User: A lysine on a helix, next to a patch of small and nonpolar side chains, stands out at this site on a YqgF/RNase H-like domain-containing protein from Candidatus Peregrinibacteria.

The target is: MSSPTVLGFDIGTRHTGVAIAFADSGMAVTKDTIDHTSNEELLASIGALVAQHHVKHCILGLPRLPGGEEGGQAAFVRSIGDKLAQKGMKVSYIDERYTTARNSQYDGNAAAACSILTIYLERTKNLT

The starting nanobody is: EVQLVESGGGLVQAGGSLRLSCVASGIIPSDDALAWYRQPPGNERDWVATIALSIINYADSVKGRFTVSRDNAKNTLYLQMNSLEPEDTATYYCWDAFPDIWGQGTLVTVSS

This is the structural model for those sequences.
């Protein structure tokens, strides 16, 4: 029925891929990539999307090292997630190890964000 | 806990202008995302405009006519509405996404 709208993000240091699944659709679609030069800009851009779409749940891709441990990039992603959670967002993480975008001329960040959100939606559907 | 109070609604003729205010009872961080929504009679609540830091977005139906702004010193969010049309008739709400707080709304009626 009215499942909530959720956002998915593939967070990078300067570019963050964005995907959204609108309420009642069950499908992820890409949105414009966020280009940012500071954490403040990234958080404000996420907040604007949250406010426009009345979103309370963000899904972040978690980039693990080849051995499965978390490195500096994962720590960066978690720092952003922690700030969103401090603001009252529900934050969930999806392991990115098989979400690399096809084709290099494609916006790989947006494709990765879409894959992250798709994986989340499939897992949630199986649980209910 | 923060409370949001909208004001400035009323009856106005088509083509007219109104300025809505949303005053917060506490400090809202300057980087919080704030928004205006509206609910026409008998309809769902629709997004109107968002402001987060320097990021400002508008629904297509209000672009060029409405302007959102924020005065951090006064903890106030504004919506300047120009060239009002009867289709703008609605209860207008301000919303703070963090921590998910709505105001009680202010009614705008645009008569032809």
């Amino acid at each position: 029925m009215s499942s909530p709208t959720v956002l998915g993000f593939d967070i990078g240091t300067r570019h963050t891929g964005v995907a959204i699944a609108f309420a009642d659709s069950g499908m992820a679609v890409t949105k414009d990539t966020i280009d940012h030069t500071s954490n403040e800009e990234l958080l404000a851009s996420i907040g604007a999307l949250v406010a426009q779409h009345h979103v309370k749940h963000c899904i972040l891709g978690l980039p693990r090292l080849p051995g499965g441990e978390e490195g500096g990039q994962a720590a960066f992603v978690r720092s952003i997630g922690d700030k969103l959670a401090q603001k009252g967002m529900k934050v969930s993480y999806i392991d990115e190890r098989y979400t690399t975008a096809r084709n290099s001329q494609y916006d790989g960040n947006a494709a990765a964000a879409c894959s992250i959100l798709t994986i989340y939606l499939e897992r949630t559907k199986n649980l209910t | 806990e923060v409370q949001l109070v909208e004001s400035g609604g009323g009856l106005v003729q088509a083509g007219g202008s109104l300025r809505l205010s949303c005053v917060a009872s506490g400090i809202i961080p300057s980087d919080d995302a704030l928004a205006w929504y509206r609910q026409p009679p008998g309809n769902e609540r629709d997004w109107v405009a968002t402001i987060a830091l320097s990021i400002i977005n508008y629904a297509d139906s209000v672009k060029g006519r409405f302007t959102v702004s924020r005065d951090n010193a006064k903890n106030t969010l504004y919506l300047q509405m120009n060239s009002l049309e009867p289709e703008d008739t609605a209860t207008y709400y301000c919303w703070d996404a963090f921590p998910d707080i709505w105001g009680q709304g202010t009614l705008v009626t645009v008569s032809s």

How do they meet?

Advisor: That lysine is the target's Lys87, which forms salt bridges with the binder's Asp31 and Asp32 in CDR1. CDR2 lies along the target helix carrying Ala44, Ala48 and Ala51. In CDR3, the binder's Phe98 rests against target Gly47, Lys87 and Met89, while framework residues meet target Gln52 and His54. Numbering is sequential along each chain, with no antibody scheme. All structures and outcomes here come from computation, not experiment.

User: Taking that as the baseline, what do the binder mutations Leu34Thr and Leu53Gly do?

Advisor: Predicted affinity is much lower, and the variant cannot be placed reliably. In the baseline, CDR2's Leu53 touches target Glu40 and Ala44, contacts that glycine has no side chain to keep. CDR1's Leu34 has no lasting contact with the target. Either mutation could be responsible.

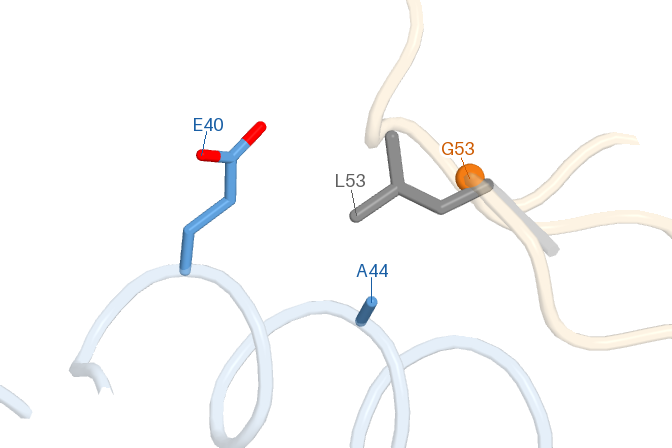
Leu53Gly near target Glu40 and Ala44, with the old side chain gray, the new residue orange and target residues blue. These views use one predicted model apiece and draw its polar contacts as dashes; a bond that most other predictions lack is treated as absent in the text.

User: What about Leu34Thr and Leu53Gly with Pro99Ser in CDR3?

Advisor: Computed binding goes up, and all three enter the baseline. Thr34 and Gly53 make no consistent target contact, Ser99 only grazes target Lys87, as proline did, and the binder's Ala35 now meets target Ala51. Pro99Ser alone separates this from the previous variant, so it makes the difference in this background. Its contacts don't explain why, though removing proline may let CDR3 settle differently.

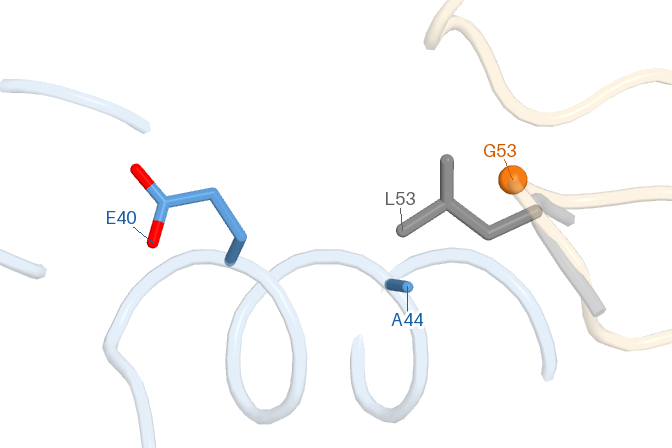
Leu53Gly beside target Glu40 and Ala44.

User: And Asp32Asn, Ile55Phe and Phe98Met?

Advisor: Predicted affinity is far lower, with no dependable model of the complex. Asparagine lacks the charge Asp32 uses to pair with target Lys87. Phenylalanine adds bulk where CDR2's Ile55 fits against target Ala44, Ser45 and Ala48. Methionine replaces a ring touching target Gly47, Leu84, Lys87 and Met89. Their effects can't be separated.

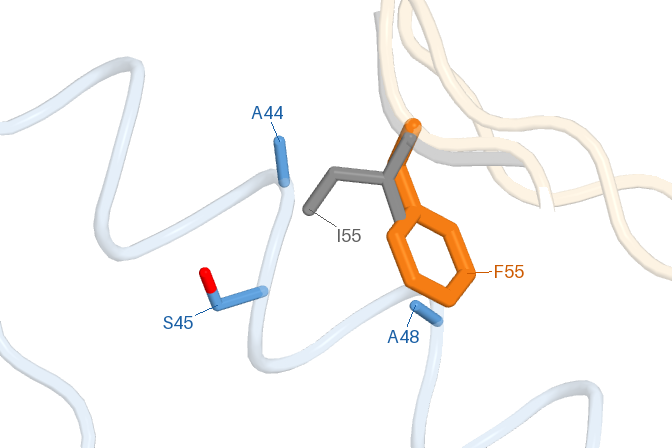
Ile55Phe laid onto the baseline pose, near target Ala44, Ser45 and Ala48.

User: How do Ile56Thr, Ala97Phe and Phe98Tyr fare?

Advisor: Computed binding goes down sharply, and the binding position becomes uncertain. CDR2's Ile56 has no regular target contact, but CDR3's Ala97 sits against target Ala51, where a ring may not fit. Tyrosine also adds a hydroxyl to the neighboring ring. This variant doesn't single out a cause.

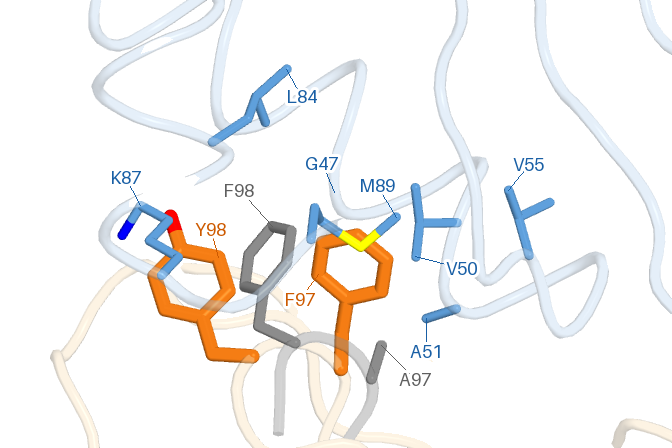
Phe98Tyr and Ala97Phe laid onto the baseline pose, near target Gly47, Ala51, Lys87 and Met89.

User: What does Asp31Glu do?

Advisor: Predicted affinity is about the same, so Asp31 stays. Glutamate keeps the salt bridge with target Lys87, suggesting that either acid can reach the lysine's flexible side chain.

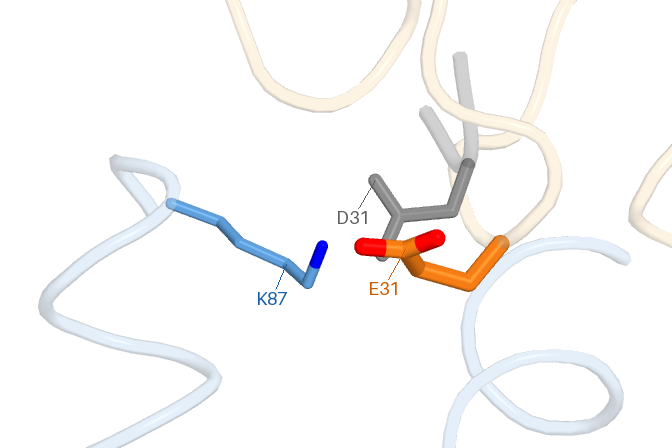
Asp31Glu beside target Lys87.

User: And Ile55His, Trp95His and Ala97Tyr?

Advisor: Computed binding goes down a long way, leaving no trustworthy pose. Histidine brings a polar ring to Ile55's place on the target helix, and another replaces CDR3's Trp95 against target Ala51 and His54. Ala97, facing target Ala51, again becomes much larger. Crowding there is plausible but not isolated.

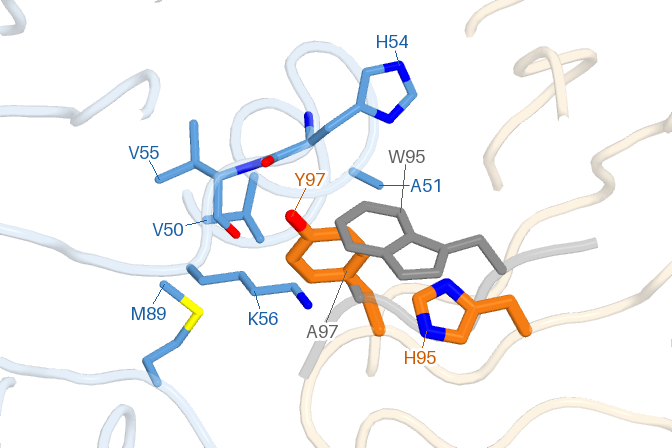
Ala97Tyr and Trp95His near target Val50, Ala51 and His54.

User: What about Phe98Tyr alone?

Advisor: Predicted affinity is higher, and Tyr98 joins the baseline. The ring keeps target Leu84, Lys87 and Met89 but leaves Gly47, which the binder's Ala52 now touches. The binder's Asp32 loses its salt bridge, so the contacts don't readily explain the gain. The earlier drop involving Tyr98 evidently depended on the accompanying mutations.

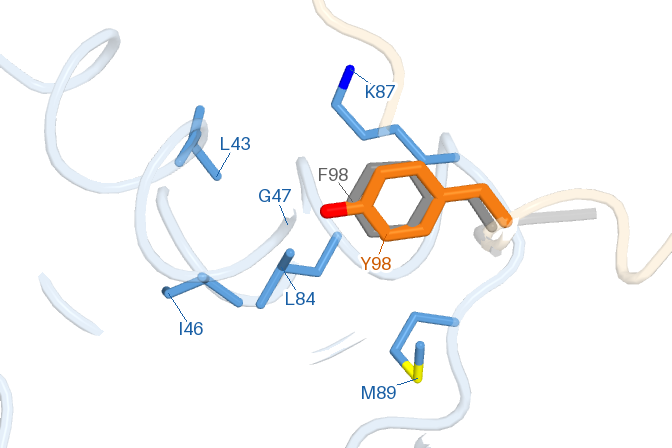
Phe98Tyr among target Gly47, Leu84, Lys87 and Met89.

User: What happens with Ala33Tyr and Ala35Arg?

Advisor: Predicted affinity is much lower, and no convincing complex emerges. These CDR1 alanines face target Gly47 and Ala51, respectively. Such small residues let the two backbones approach closely, so large replacements probably obstruct the fit.

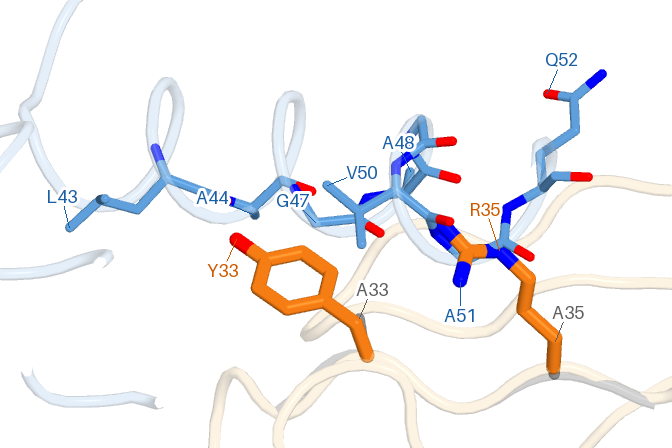
Ala33Tyr and Ala35Arg laid onto the baseline pose, near target Gly47, Ala48 and Ala51.

User: And Trp95Met?

Advisor: Computed binding goes up, so Met95 is carried forward. Tryptophan lies against target Ala51 and His54, whereas methionine only brushes His54. Elsewhere on the binder, Asp32 regains its salt bridge with target Lys87, Ala97 reaches target Val50, and Tyr98 hydrogen-bonds to the backbone of target Gly47. The binder's Ala35 and Ala52 lose their contacts with target Ala51 and Gly47, respectively. A slimmer, flexible side chain may let the rest of CDR3 sit better.

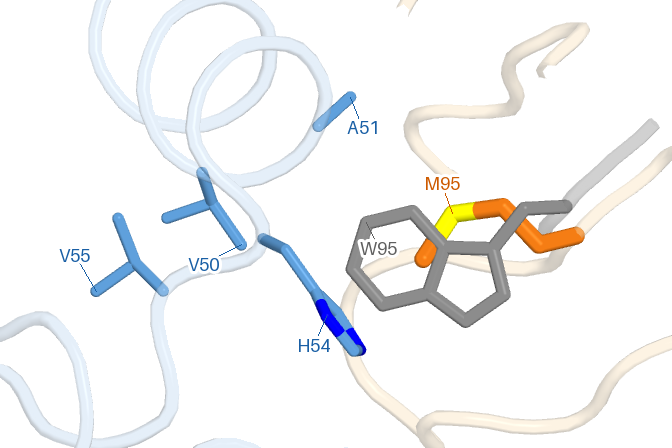
Trp95Met near target Val50, Ala51 and His54.

User: What does Ser99Asp do?

Advisor: Computed binding is essentially unchanged, and Ser99 stays. Like serine, aspartate only skims target Lys87, forming no salt bridge despite its charge. The binder's Met95 gains contact with target Ala51, while its Tyr98 loses target Leu84.

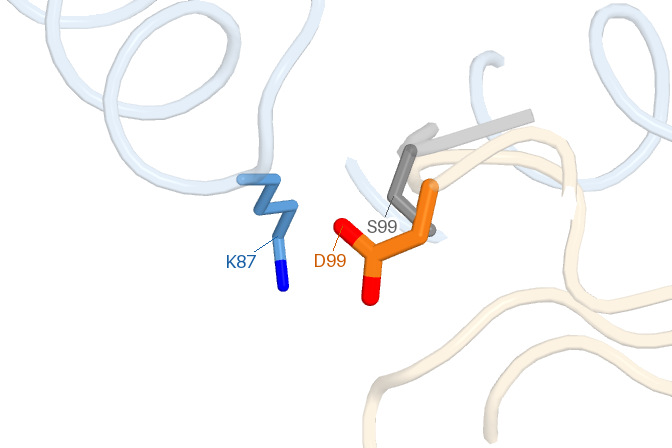
Ser99Asp beside target Lys87.

User: How does Ile55Tyr fare?

Advisor: Predicted affinity is far lower. Isoleucine rests on target Ala44 and Ser45, but tyrosine meets Ala48 instead. The binder's framework Tyr37 also loses a hydrogen bond to the backbone of target His54. The ring may disturb how the whole binder sits, which would also fit the drops in variants carrying Phe55 or His55.

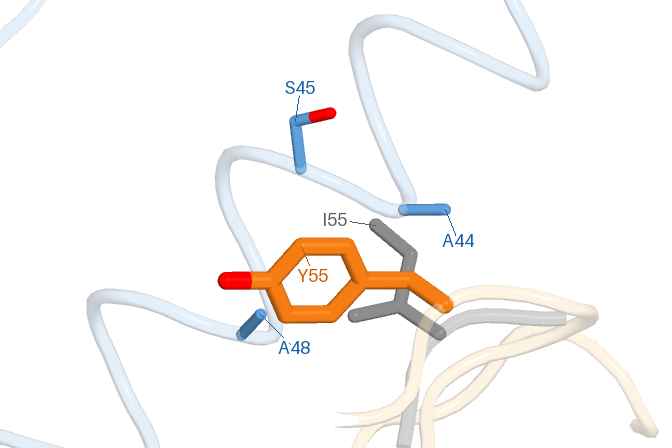
Ile55Tyr near target Ala44, Ser45 and Ala48.

User: And Ala33Arg?

Advisor: Computed binding goes down steeply, with no reliable placement. Alanine's methyl group fits over target Gly47, where there is probably little room for arginine. The mutation also brings positive charge near target Lys87.

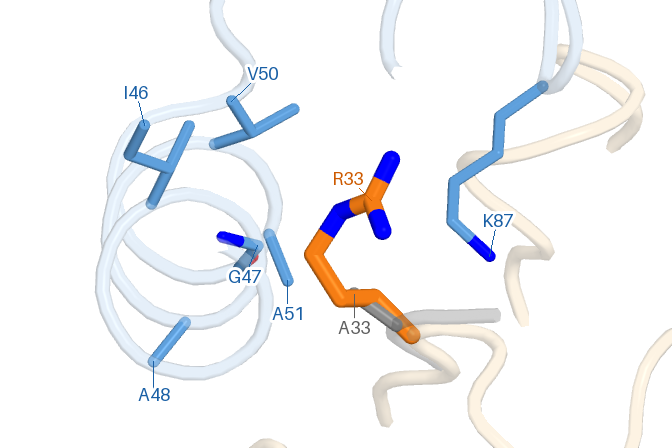
Ala33Arg laid onto the baseline pose, near target Gly47, Ala51 and Lys87.

User: What about Asp32His and Tyr98Asn?

Advisor: Predicted affinity is much lower. The binder shifts, and neither new residue keeps a lasting target contact. Gone are Asp32's salt bridge with target Lys87, Tyr98's hydrogen bond to target Gly47, and the ring's contacts with target Gly47, Val50, Leu84, Lys87 and Met89. Losing both charge pairing and nonpolar cover probably leaves this end poorly anchored.

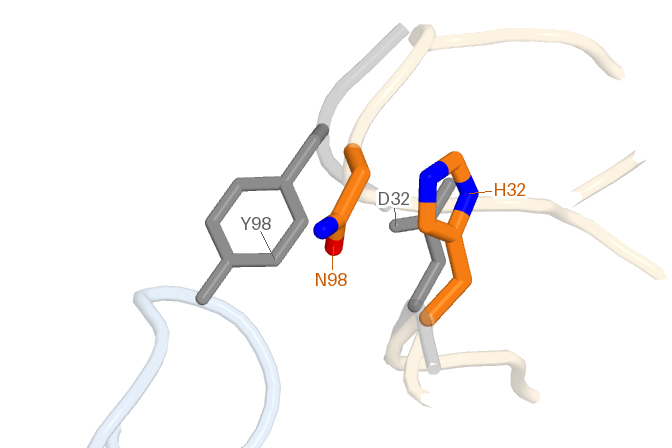
Tyr98Asn and Asp32His with the old binder laid onto the new pose, where no target residue is close enough to draw.

User: And Asp32Gln, Ala33Val and Ala97Met?

Advisor: Computed binding goes down heavily, and the pose is unresolved. Glutamine cannot keep the salt bridge with target Lys87. Valine adds bulk opposite target Gly47, as methionine does opposite target Val50 and Ala51. Any of these could contribute.

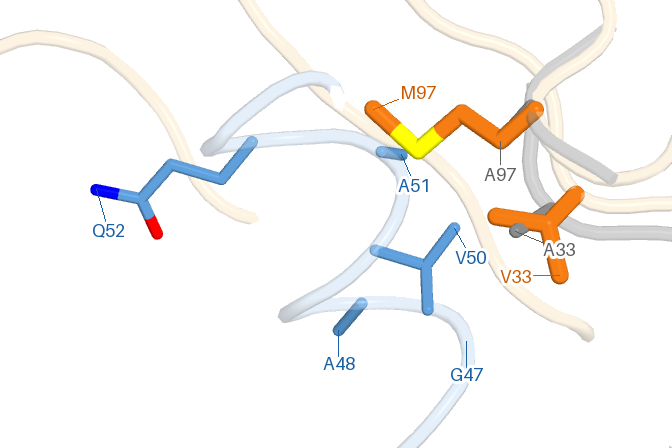
Ala97Met and Ala33Val laid onto the baseline pose, near target Gly47, Val50 and Ala51.

User: What do Ala52Ser and Tyr98Phe do?

Advisor: Predicted affinity is higher, and both enter the baseline. In CDR2, Ser52 keeps alanine's contact with target Ala48 and adds hydrogen bonds to the backbone of target Ala44 and Ala48. Phe98 gives up tyrosine's hydrogen bond but still touches target Gly47, Val50, Leu84, Lys87 and Met89. A small hydroxyl-bearing residue seems well suited to the accessible helix backbone, though neither mutation is tested alone here.

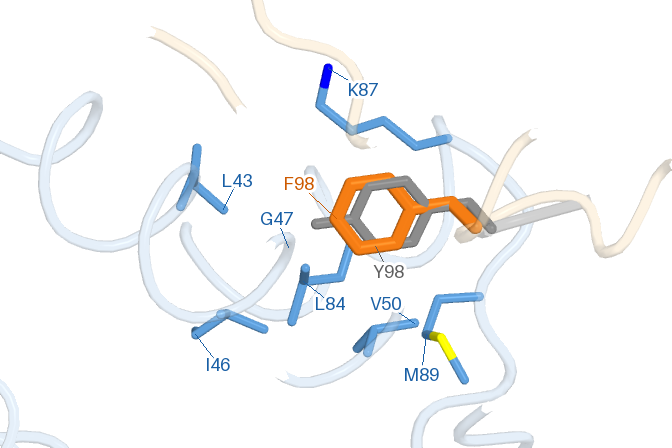
Tyr98Phe among target Gly47, Val50, Leu84, Lys87 and Met89.

User: How about Ala33Gln, Thr50Leu and Met95Asn?

Advisor: Computed binding goes down markedly, and the binder moves. Gln33 trades target Gly47 for contact with Lys87 and a hydrogen bond to Leu43's backbone. In CDR2, Leu50 meets target Gly47 instead of Ala48 and Ala51, while Asn95 loses methionine's light touch on target His54.

The binder's Asp31 and Arg45 gain backbone hydrogen bonds with target Lys87 and His54, respectively. But its Asp32 loses the salt bridge, and its Tyr37, though now resting on target Ala51, loses hydrogen bonds to the backbone of Ala51 and Gln52. The new contacts apparently don't compensate.

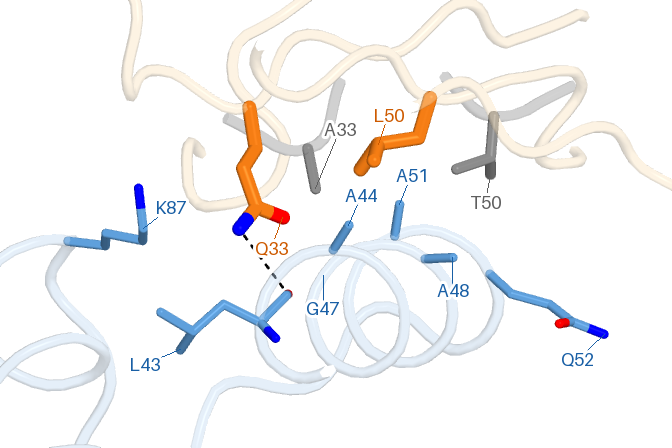
Ala33Gln and Thr50Leu near target Leu43, Gly47, Ala48, Ala51 and Lys87.

User: And Thr50Ser with Phe98Glu?

Advisor: Predicted affinity is far lower. Serine only just reaches target Ala48 and Ala51, which threonine covers. Glu98 forms a salt bridge with target Lys87 but abandons Gly47, Val50, Leu84 and Met89. The binder's Ser52 picks up target Gly47, while its Asp32 loses its own salt bridge. The variant thus seems to swap one charge pair for another while giving up nonpolar contact.

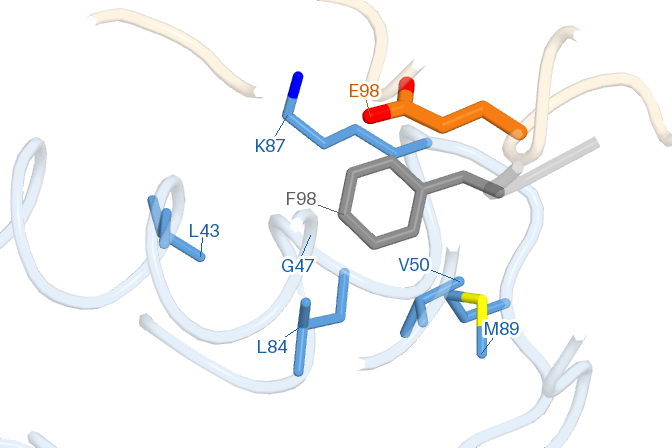
Phe98Glu near target Val50, Leu84, Lys87 and Met89.

User: What about Ser52Val and Phe98Ser?

Advisor: Computed binding goes down. Val52 touches target Ala44 and Ala48 but has no hydroxyl for their backbone. Ser98 touches target Lys87 and hydrogen-bonds to its backbone, leaving the ring's other partners behind. The binder's Ile55 and Ala97 also lose target Ser45 and Val50, respectively. Both mutations plausibly cost something.

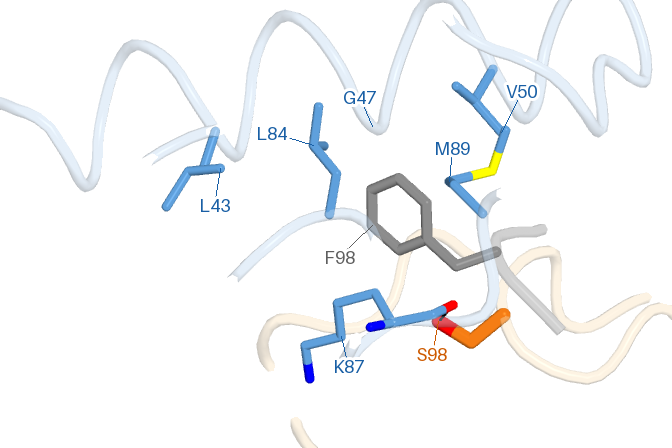
Phe98Ser near target Val50, Leu84, Lys87 and Met89.

User: Which design is best overall?

Advisor: The one carrying Leu34Thr, Ala52Ser, Leu53Gly, Trp95Met and Pro99Ser, with Phe98 restored. Its predicted affinity is far higher than the start's, and its interface is modelled with confidence.

Its sequence is: EVQLVESGGGLVQAGGSLRLSCVASGIIPSDDATAWYRQPPGNERDWVATISGSIINYADSVKGRFTVSRDNAKNTLYLQMNSLEPEDTATYYCMDAFSDIWGQGTLVTVSS

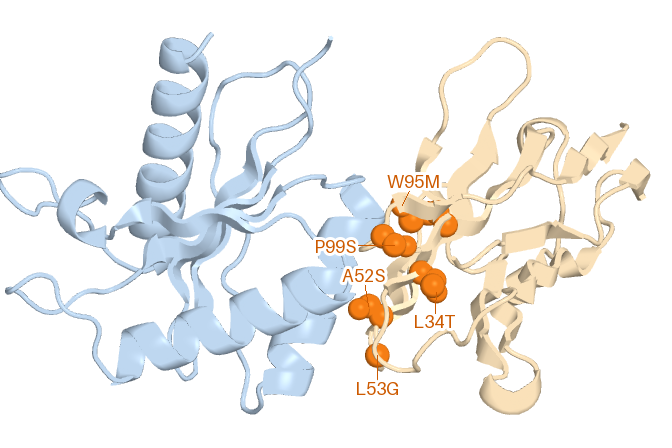
The whole final complex, with the target pale blue, the binder pale orange and side chains that differ from the start as orange spheres.

User: So what does this target want from a binder?

Advisor: The predictions favor a close fit along the target helix from Ala44 to Ala51. On the binder, that means small Ala33 and Ala97, Thr50, Ser52 with its hydroxyl toward the helix backbone, and Ile55. They also favor phenylalanine or tyrosine at binder position 98, covering the patch around target Val50, Leu84 and Met89, and acids at binder positions 31 and 32 for target Lys87. Methionine is preferred to tryptophan at binder position 95, and serine to proline at 99 in the background tested.

Other contacts are retained but never mutated. The binder's Tyr37 hydrogen-bonds to the backbone of target Ala51, Gln52 and His54, and its Trp47 and Trp102 rest on target Gln52 and His54. Its Asp100 hydrogen-bonds to target His54 and forms a salt bridge with target Lys56.

The predictions argue most directly against arginine at binder position 33 and tyrosine at 55. With less certainty, because those mutations come in combinations, they also disfavor bulk at 35 and 97, removing the charge at 32, and replacing the aromatic ring at 98 with a smaller polar side chain.